# Mutating a minibinder against a head decoration protein

The target is a head decoration protein from Bacteroidota, possibly a single domain of it.

Target sequence: MQNFRESDAAAEKVAFATKLEDITGGVTVAVADFTDGAVIPAGSVIGKDGNGLYHVLKTAKLHTAATNSATDYLVLKGHGFKTGDFIAALTGAKAYAITAINTSNANYDTISVGTTLGVAIAQYAGIFQAAAEAASNTSAFKVTPLAVTGHSMELKSGETNVVDAWLRATLIEANVPVTTAQLKAALPQVLWV

Starting binder: SALEAERERVHAEARRILQKYLDAGYYSQEALQANMPPEERERFLELVERYSELNRLIREAAQ

Folding the sequences together gives this model.
């Protein structure tokens, strides 16, 4: 019986229906946000820091719906979050630091925060990496979304961390990391199908 | 607004066209090109272009 399919976890490999306009020459993606050897899926949302280095905006889709009182979020694997990263369900709302990540279940990771994000989140909706703690409803994306990555890449020190980046494209939403409506709206030249 | 309603219609039609090929398992550019008739592909790309333009117009109208 196959309750867990590696191909389903990798379904995000088939990310694009169209690739229309790229950033000339691709972009260099920061390694320090991730554990060395992390795999960044195709269709990952990226933005620049104040120095022009690109960062993946971390997201996670929920494996299991969460109530508005939840402090444990069961998410699909492959999200790239680390303890200490801030997460939010919405901009202009709450954001808190991850206190623990439990990877022992084969189907999901459990991401814990000390205080609820305060927002009910449906299955396959999700969370995003926030810029900072936001107890006063000031949550924001860690980086301003600018583009999506065009292929899967493993991030390693000692390798070139350059990826094609697309400003205009059609993406298959279920197969790529994007979550909230606010994140999709931040990339208005991307059609999410 | 009228612009937002048109954007919704354009998005729905683009998804309707693409979804039948996704349902058939055609998930790559090459598979779509091989299996989507040229007239339907042209229509799909027109809808994608219109969607982008509508987003621009809606953003401008909100200023």
């Amino acid at each position: 019986m196959q309750n867990f399919r590696e191909s389903d976890a990798a379904a995000e490999k088939v990310a694009f229906a169209t690739k229309l306009e790229d950033i000339t020459g691709g972009v260099t993606v920061a390694v320090a946000d991730f554990t060395d050897g992390a795999v960044i899926p195709a269709g990952s949302v990226i933005g620049k820091d104040g120095n022009g280095l690109y960062h993946v905006l971390k997201t996670a889709k929920l494996h299991t719906a969460a109530t508005n009182s939840a402090t444990d979020y069961l998410v699909l694997k492959g999200h790239g979050f680390k303890t200490g990263d801030f997460i939010a369900a919405l901009t202009g709302a709450k954001a808190y630091a991850i206190t623990a990540i439990n990877t022992s279940n084969a189907n999901y990771d459990t991401i814990s925060v000390g205080t609820t994000l305060g927002v009910a989140i449906a299955q396959y909706a999700g969370i995003f990496q926030a810029a900072a703690e936001a107890a006063s409803n000031t949550s924001a994306f860690k980086v301003t979304p600018l583009a999506v990555t065009g292929h899967s890449m493993e991030l390693k020190s000692g390798e070139t961390n350059v990826v094609d980046a697309w400003l205009r494209a059609t993406l298959i939403e279920a197969n790529v990391p994007v979550t909230t409506a606010q994140l999709k709206a931040a990339l208005p030249q991307v059609l999410w199908v | 607004s009228a612009l937002e309603a048109e954007r919704e219609r354009v998005h729905a039609e683009a998804r309707r066209i693409l979804q039948k090929y996704l349902d058939a398992g055609y998930y790559s550019q090459e598979a779509l090109q091989a299996n989507m008739p040229p007239e339907e592909r042209e229509r799909f790309l027109e809808l994608v272009e219109r969607y982008s333009e509508l987003n621009r117009l809606i953003r401008e109208a909100a200023q």

All structures and binding outcomes below are computed predictions, not measurements.

## Round 1: A14L/N55K

Does A14L/N55K give the target a stronger predicted partner than the starting binder?

Prediction: No, a roughly equivalent one. Binder A14 only grazes target L191, whereas L14 rests against target V193. Binder N55 hydrogen-bonds to the backbone of target P188; K55 instead bonds to the backbone of target V190 and lies against L191. The binder shifts, and its H11, R15 and L18 change or lose packing, which may offset the gains. The starting binder remains the parent sequence, the best design so far and the base for further mutation.

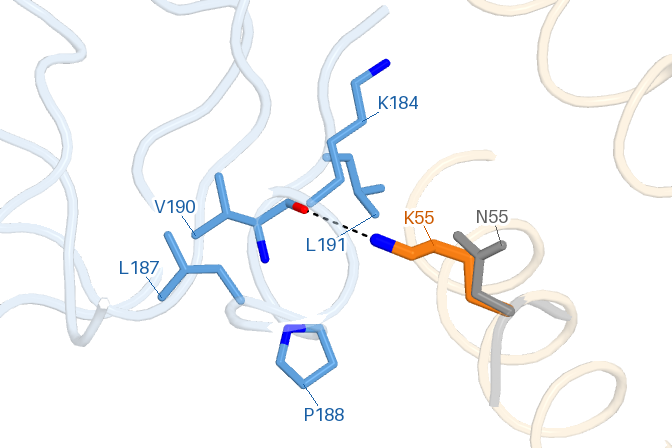
N55K near target P188, V190 and L191, with the old binder overlaid on the new pose (old side chain gray, new orange, target residues blue). These views use one predicted model apiece and draw its polar contacts as dashes; the text counts only contacts that most of the models share.

## Round 2: N55Q

Is any binding benefit expected from N55Q?

Prediction: Yes, a benefit. On binder helix 3, Q55 keeps the hydrogen bond to the backbone of target P188 but drops asparagine's packing there. The longer side chain may place its amide more comfortably, though the contacts do not explain the gain. N55Q joins the parent sequence.

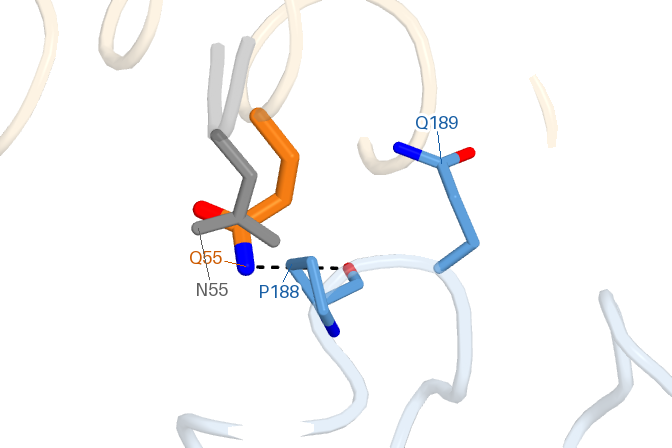
N55Q beside target P188 and Q189.

## Round 3: R15N/E49D

What does R15N/E49D do to the modelled strength of the complex?

Prediction: It weakens it greatly. In the parent sequence, R15 on helix 1 hydrogen-bonds to the backbone of target W192 and leans on V193, while binder E49 on helix 3 forms a salt bridge with target R168. The variant cannot be placed reliably. Both replacements are shorter and may fall short of their partners, but their effects cannot be separated.

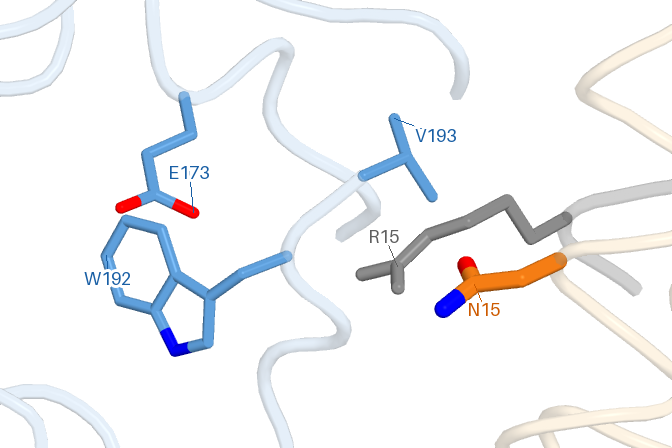
R15N with target E173, W192 and V193.

## Round 4: Y51M

Would Y51M make a stronger predicted partner than the parent sequence?

Prediction: No, a far weaker one. Binder Y51, on helix 3, sits against target L191, and with methionine no dependable binding arrangement emerges. A flexible chain is probably a poor substitute for the broad, rigid ring on this hydrophobic patch.

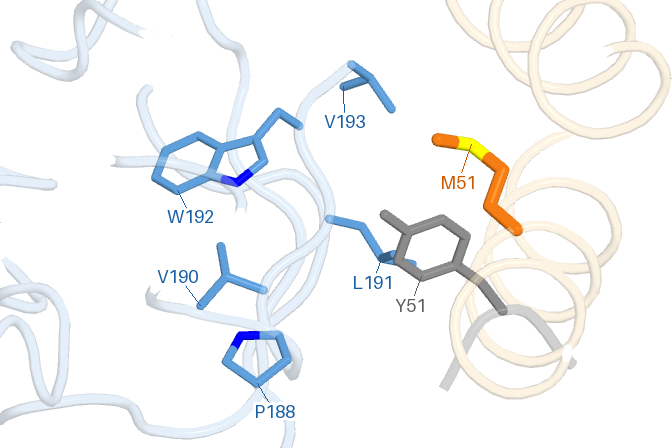
Y51M with target P188, L191 and V193.

## Round 5: Y27V/Y51A

Does Y27V/Y51A bring any computed binding benefit?

Prediction: None; it is a large liability. Binder loop residue Y27 shares a backbone-to-backbone hydrogen bond with target V14, and binder Y51 covers target L191. The variant's position is too uncertain to assign contacts. Losing the Y51 ring is a plausible cause, given round 4, although Y27V may contribute.

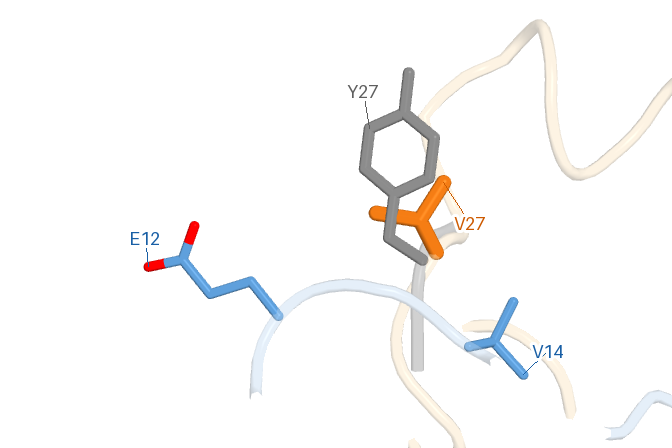
Y27V near target E12 and V14, with the variant overlaid on the earlier design's pose.

## Round 6: H11K/S52G

How does H11K/S52G affect the predicted strength of the complex?

Prediction: It weakens it. On binder helix 1, K11 preserves histidine's contact with target L191 and its hydrogen bond to the W192 backbone, but binder R15 loses its own bond to that backbone. On helix 3, G52 gives up serine's hydrogen bond to target R168 and makes no lasting contact. Glycine also tends to destabilize helices, but either mutation could be responsible.

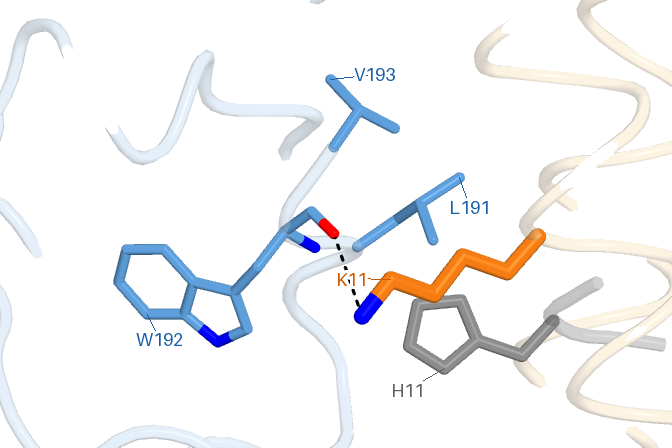
H11K beside target L191, W192 and V193.

## Round 7: Y27K/S28V

Is Y27K/S28V expected to give the target a stronger partner?

Prediction: No, a much weaker one. In the parent sequence's loop, Y27 bonds to target V14 through the backbone and S28 skims the same residue. No trustworthy pose is found for the variant. Lysine could in principle make the same backbone bond, so the trouble may be its charge, or a loop reshaped by the branched valine.

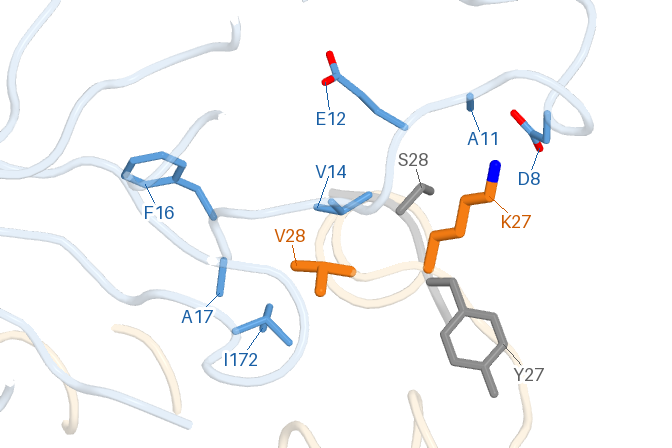
Y27K/S28V with target E12, V14, F16 and A17.

## Round 8: H11Y/V48I

Is there any predicted binding benefit from H11Y/V48I?

Prediction: None; it is a liability. Binder Y11 holds no consistent contact, whereas H11 touches target L191 and bonds to the W192 backbone. On binder helix 3, V48 lightly brushes target T18, L20, T170 and L191, but I48 meets target V14 and I172 because the binder docks differently. The new packing apparently does not make up for leaving the original arrangement.

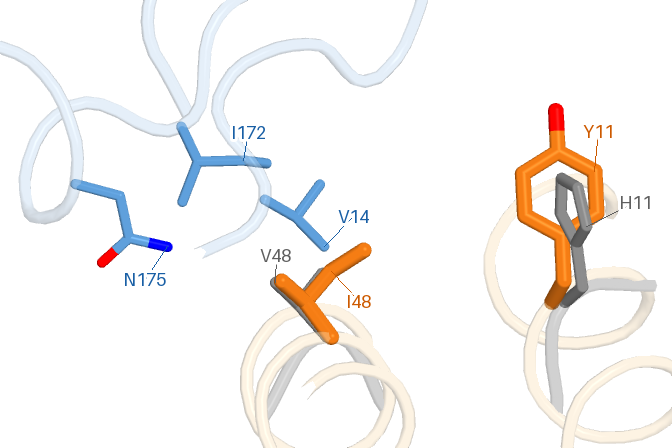
V48I and H11Y with target V14, I172 and N175, the old binder overlaid on the new pose.

## Round 9: Y27L/Q29K

What does Y27L/Q29K do to the computed strength of the complex?

Prediction: It strengthens it. Binder L27 retains the backbone bond to target V14, so that bond needs no aromatic ring. K29 on helix 2, like glutamine, only skims target V14, F16 and A17, and binder L32 loses its packing against target V14. These contacts leave the improvement unexplained. Both mutations enter the parent sequence, alongside N55Q.

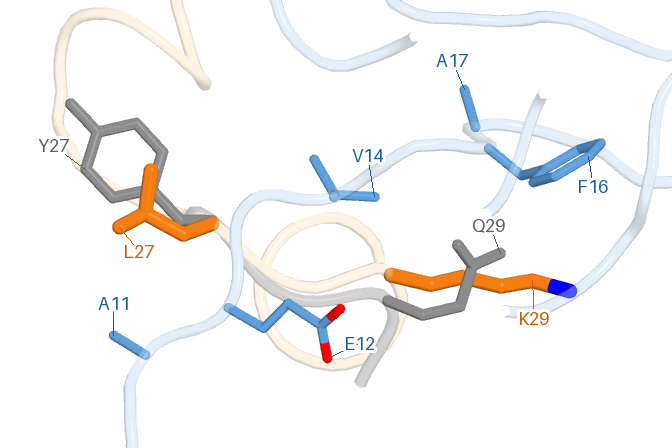
Y27L/Q29K near target V14, F16 and A17.

## Round 10: F44Y

Does F44Y offer the target a stronger modelled partner than the parent sequence?

Prediction: No, a far weaker one. F44 on binder helix 3 presses against target A17, whereas Y44 hydrogen-bonds to target T18 and T170. Binder V48 gains contact with target L20, but the loop's backbone bond to target V14 disappears, as does packing by binder L18 on target I172 and binder S52 on target R168. Accommodating the added hydroxyl seems to cost more elsewhere than its hydrogen bonds return.

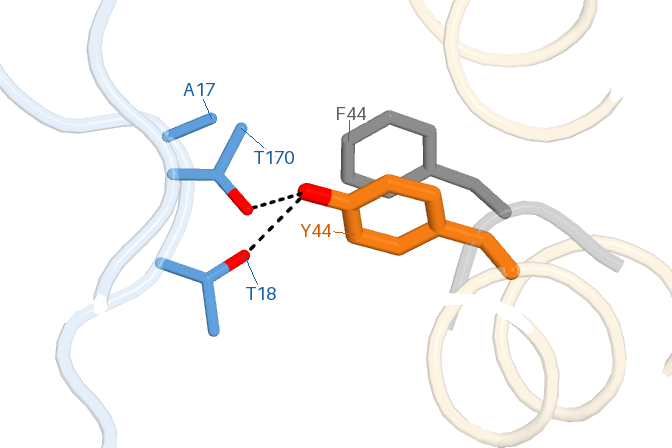
F44Y with target A17, T18 and T170.

## Round 11: L45Y/S52F

Should we expect any binding benefit from L45Y/S52F?

Prediction: Yes, a large benefit. On binder helix 3, L45 hardly reaches target T18, while Y45 lies against both A17 and T18. Binder S52 touches and hydrogen-bonds to target R168; F52 gives up the bond and spreads across target L20, R168 and L191.

The binder shifts, bringing its L27, F44 and V48 against target K13, V193 and T170, respectively. Binder E49 loses its salt bridge to target R168, and binder Q55 has less contact with target P188. Broader burial of nonpolar surface probably outweighs these losses, though neither mutation is tested alone. Both are carried forward.

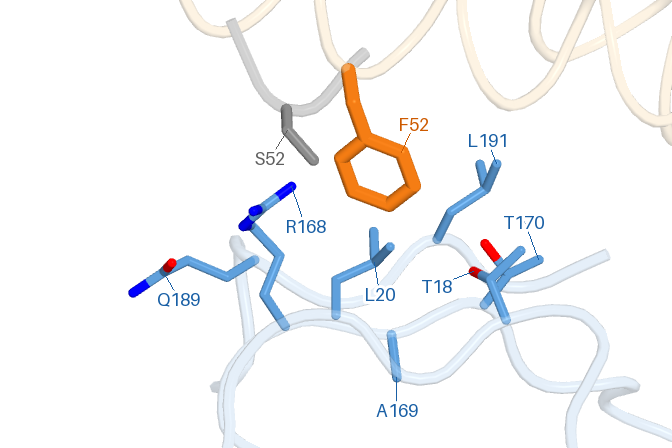
S52F among target L20, R168, T170 and L191.

## Round 12: Y45W/Y51M

What happens to the predicted strength of the complex with Y45W/Y51M?

Prediction: It falls sharply. In the parent sequence, Y45 covers target A17 and T18, and Y51 covers target L191. The variant has no reliable placement. Y51M is already harmful alone in round 4, so this result says little about whether the bulkier tryptophan fits.

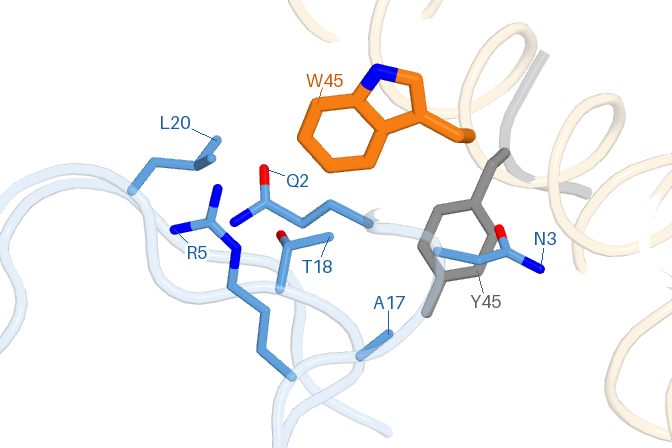
Y45W near target A17, T18 and L20.

## Round 13: L32I

Would L32I give the target a stronger computed partner?

Prediction: No, a weaker one. On binder helix 2, I32 settles against target V14, which leucine only grazes. Binder L18 gains packing with target A17, and binder K29 with target F16 and A17. However, binder L27 loses its contact with target K13 and its backbone bond to V14, and binder R15 loses a salt bridge to target E173. Moving the side-chain branch closer to the backbone may nudge the nearby loop out of position.

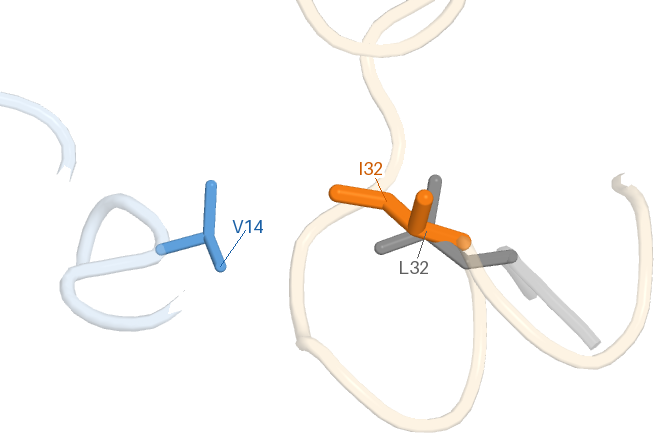
L32I beside target V14, with the old binder overlaid on the new pose.

## Round 14: L18Y

Does L18Y offer any modelled binding benefit?

Prediction: None; it is a liability. L18 on binder helix 1 nestles against target I172 and V193, and Y18 keeps these while reaching target A17. Binder L32 and F52 gain contact with target V14 and Q189, respectively, but binder Y45 leaves target A17 and binder V48 leaves target T170. The larger ring may compete for space that helix 3 already uses well.

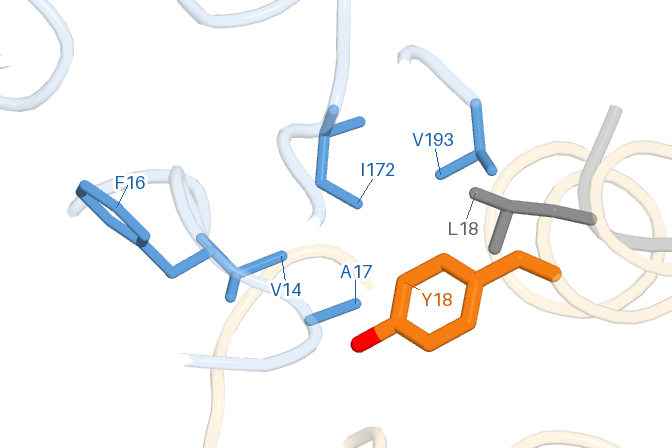
L18Y with target A17, I172 and V193.

## Round 15: Y51M

What does Y51M do to the predicted strength of the complex, now that the binder carries Y45 and F52?

Prediction: It weakens it greatly. Binder M51 keeps tyrosine's contact with target L191 and adds V193. Yet binder H11 comes away from target L191, and binder R15 loses its salt bridge to target E173 and its bond to the W192 backbone. The tyrosine may therefore help to hold helix 1 in place against the target.

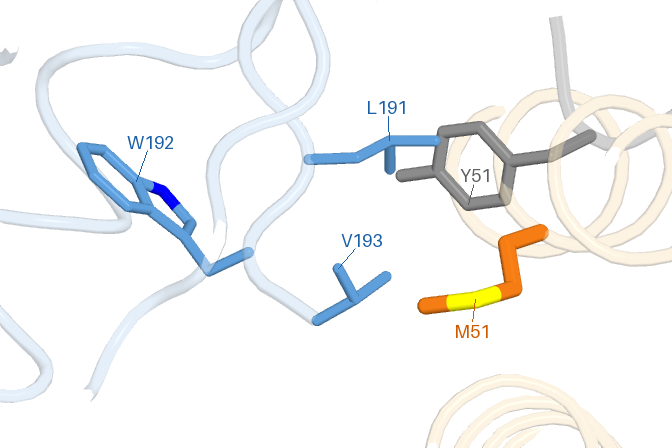
Y51M beside target L191, W192 and V193.

## Round 16: H11K/Y51M

Does H11K/Y51M make a stronger predicted partner than the parent sequence?

Prediction: No, a far weaker one. Binder M51 again touches target L191 and V193, while K11 merely brushes target W192, without histidine's packing or hydrogen bond. Binder R15 moves its backbone bond from target W192 to V193, binder V48 loses target L191, and binder L32 gains target V14. Y51M alone suffices for a large loss, and H11K does not rescue it.

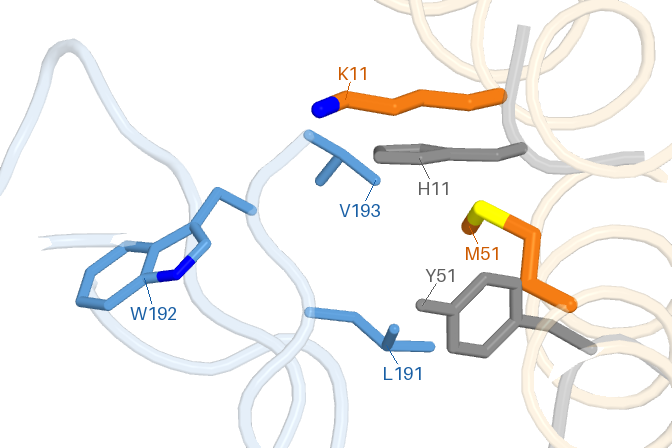
H11K/Y51M with target L191, W192 and V193.

## What the target wants from a binder

The best design carries Y27L/Q29K/L45Y/S52F/N55Q. It is predicted to bind far better than the starting binder, and its interface is modelled with confidence.

Final sequence: SALEAERERVHAEARRILQKYLDAGYLSKEALQANMPPEERERFYELVERYFELQRLIREAAQ

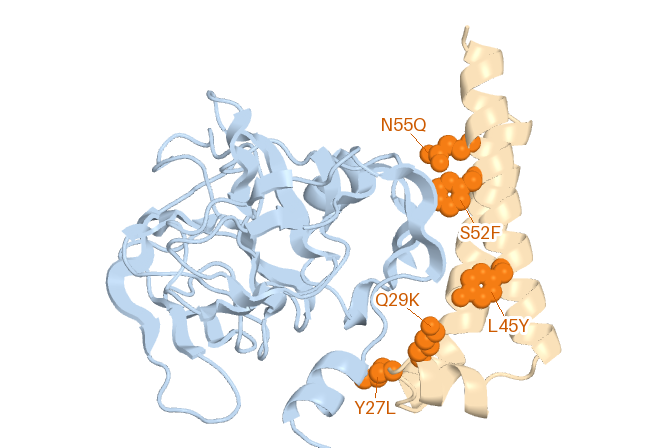
The final complex, with the target pale blue, the binder pale orange and side chains that differ from the start as orange spheres.

The predictions favor an aromatic, largely nonpolar face on binder helix 3: F44 against target A17 and V193, Y45 against target A17 and T18, Y51 against target L191, and F52 across target L20, R168 and L191. Aliphatic binder residues complete the surface, with V48 on target T170 and L191, and L18 and L22 on target I172.

They also favor hydrogen bonds to the target's backbone: from binder H11 and R15 to target W192, from binder Q55 to target P188, and from the main chain of binder L27 to target V14. The long, positive R15 also pairs with target E173.

The clearest things to avoid in the binder are methionine at 51, tyrosine at 44 or 18, and isoleucine at 32. Replacing H11 or shortening R15 is also suspect, though tested only alongside other mutations. Across these predictions, a new local contact often fails to help when the binder loses its hydrogen bonds to the backbone of target V14 or W192.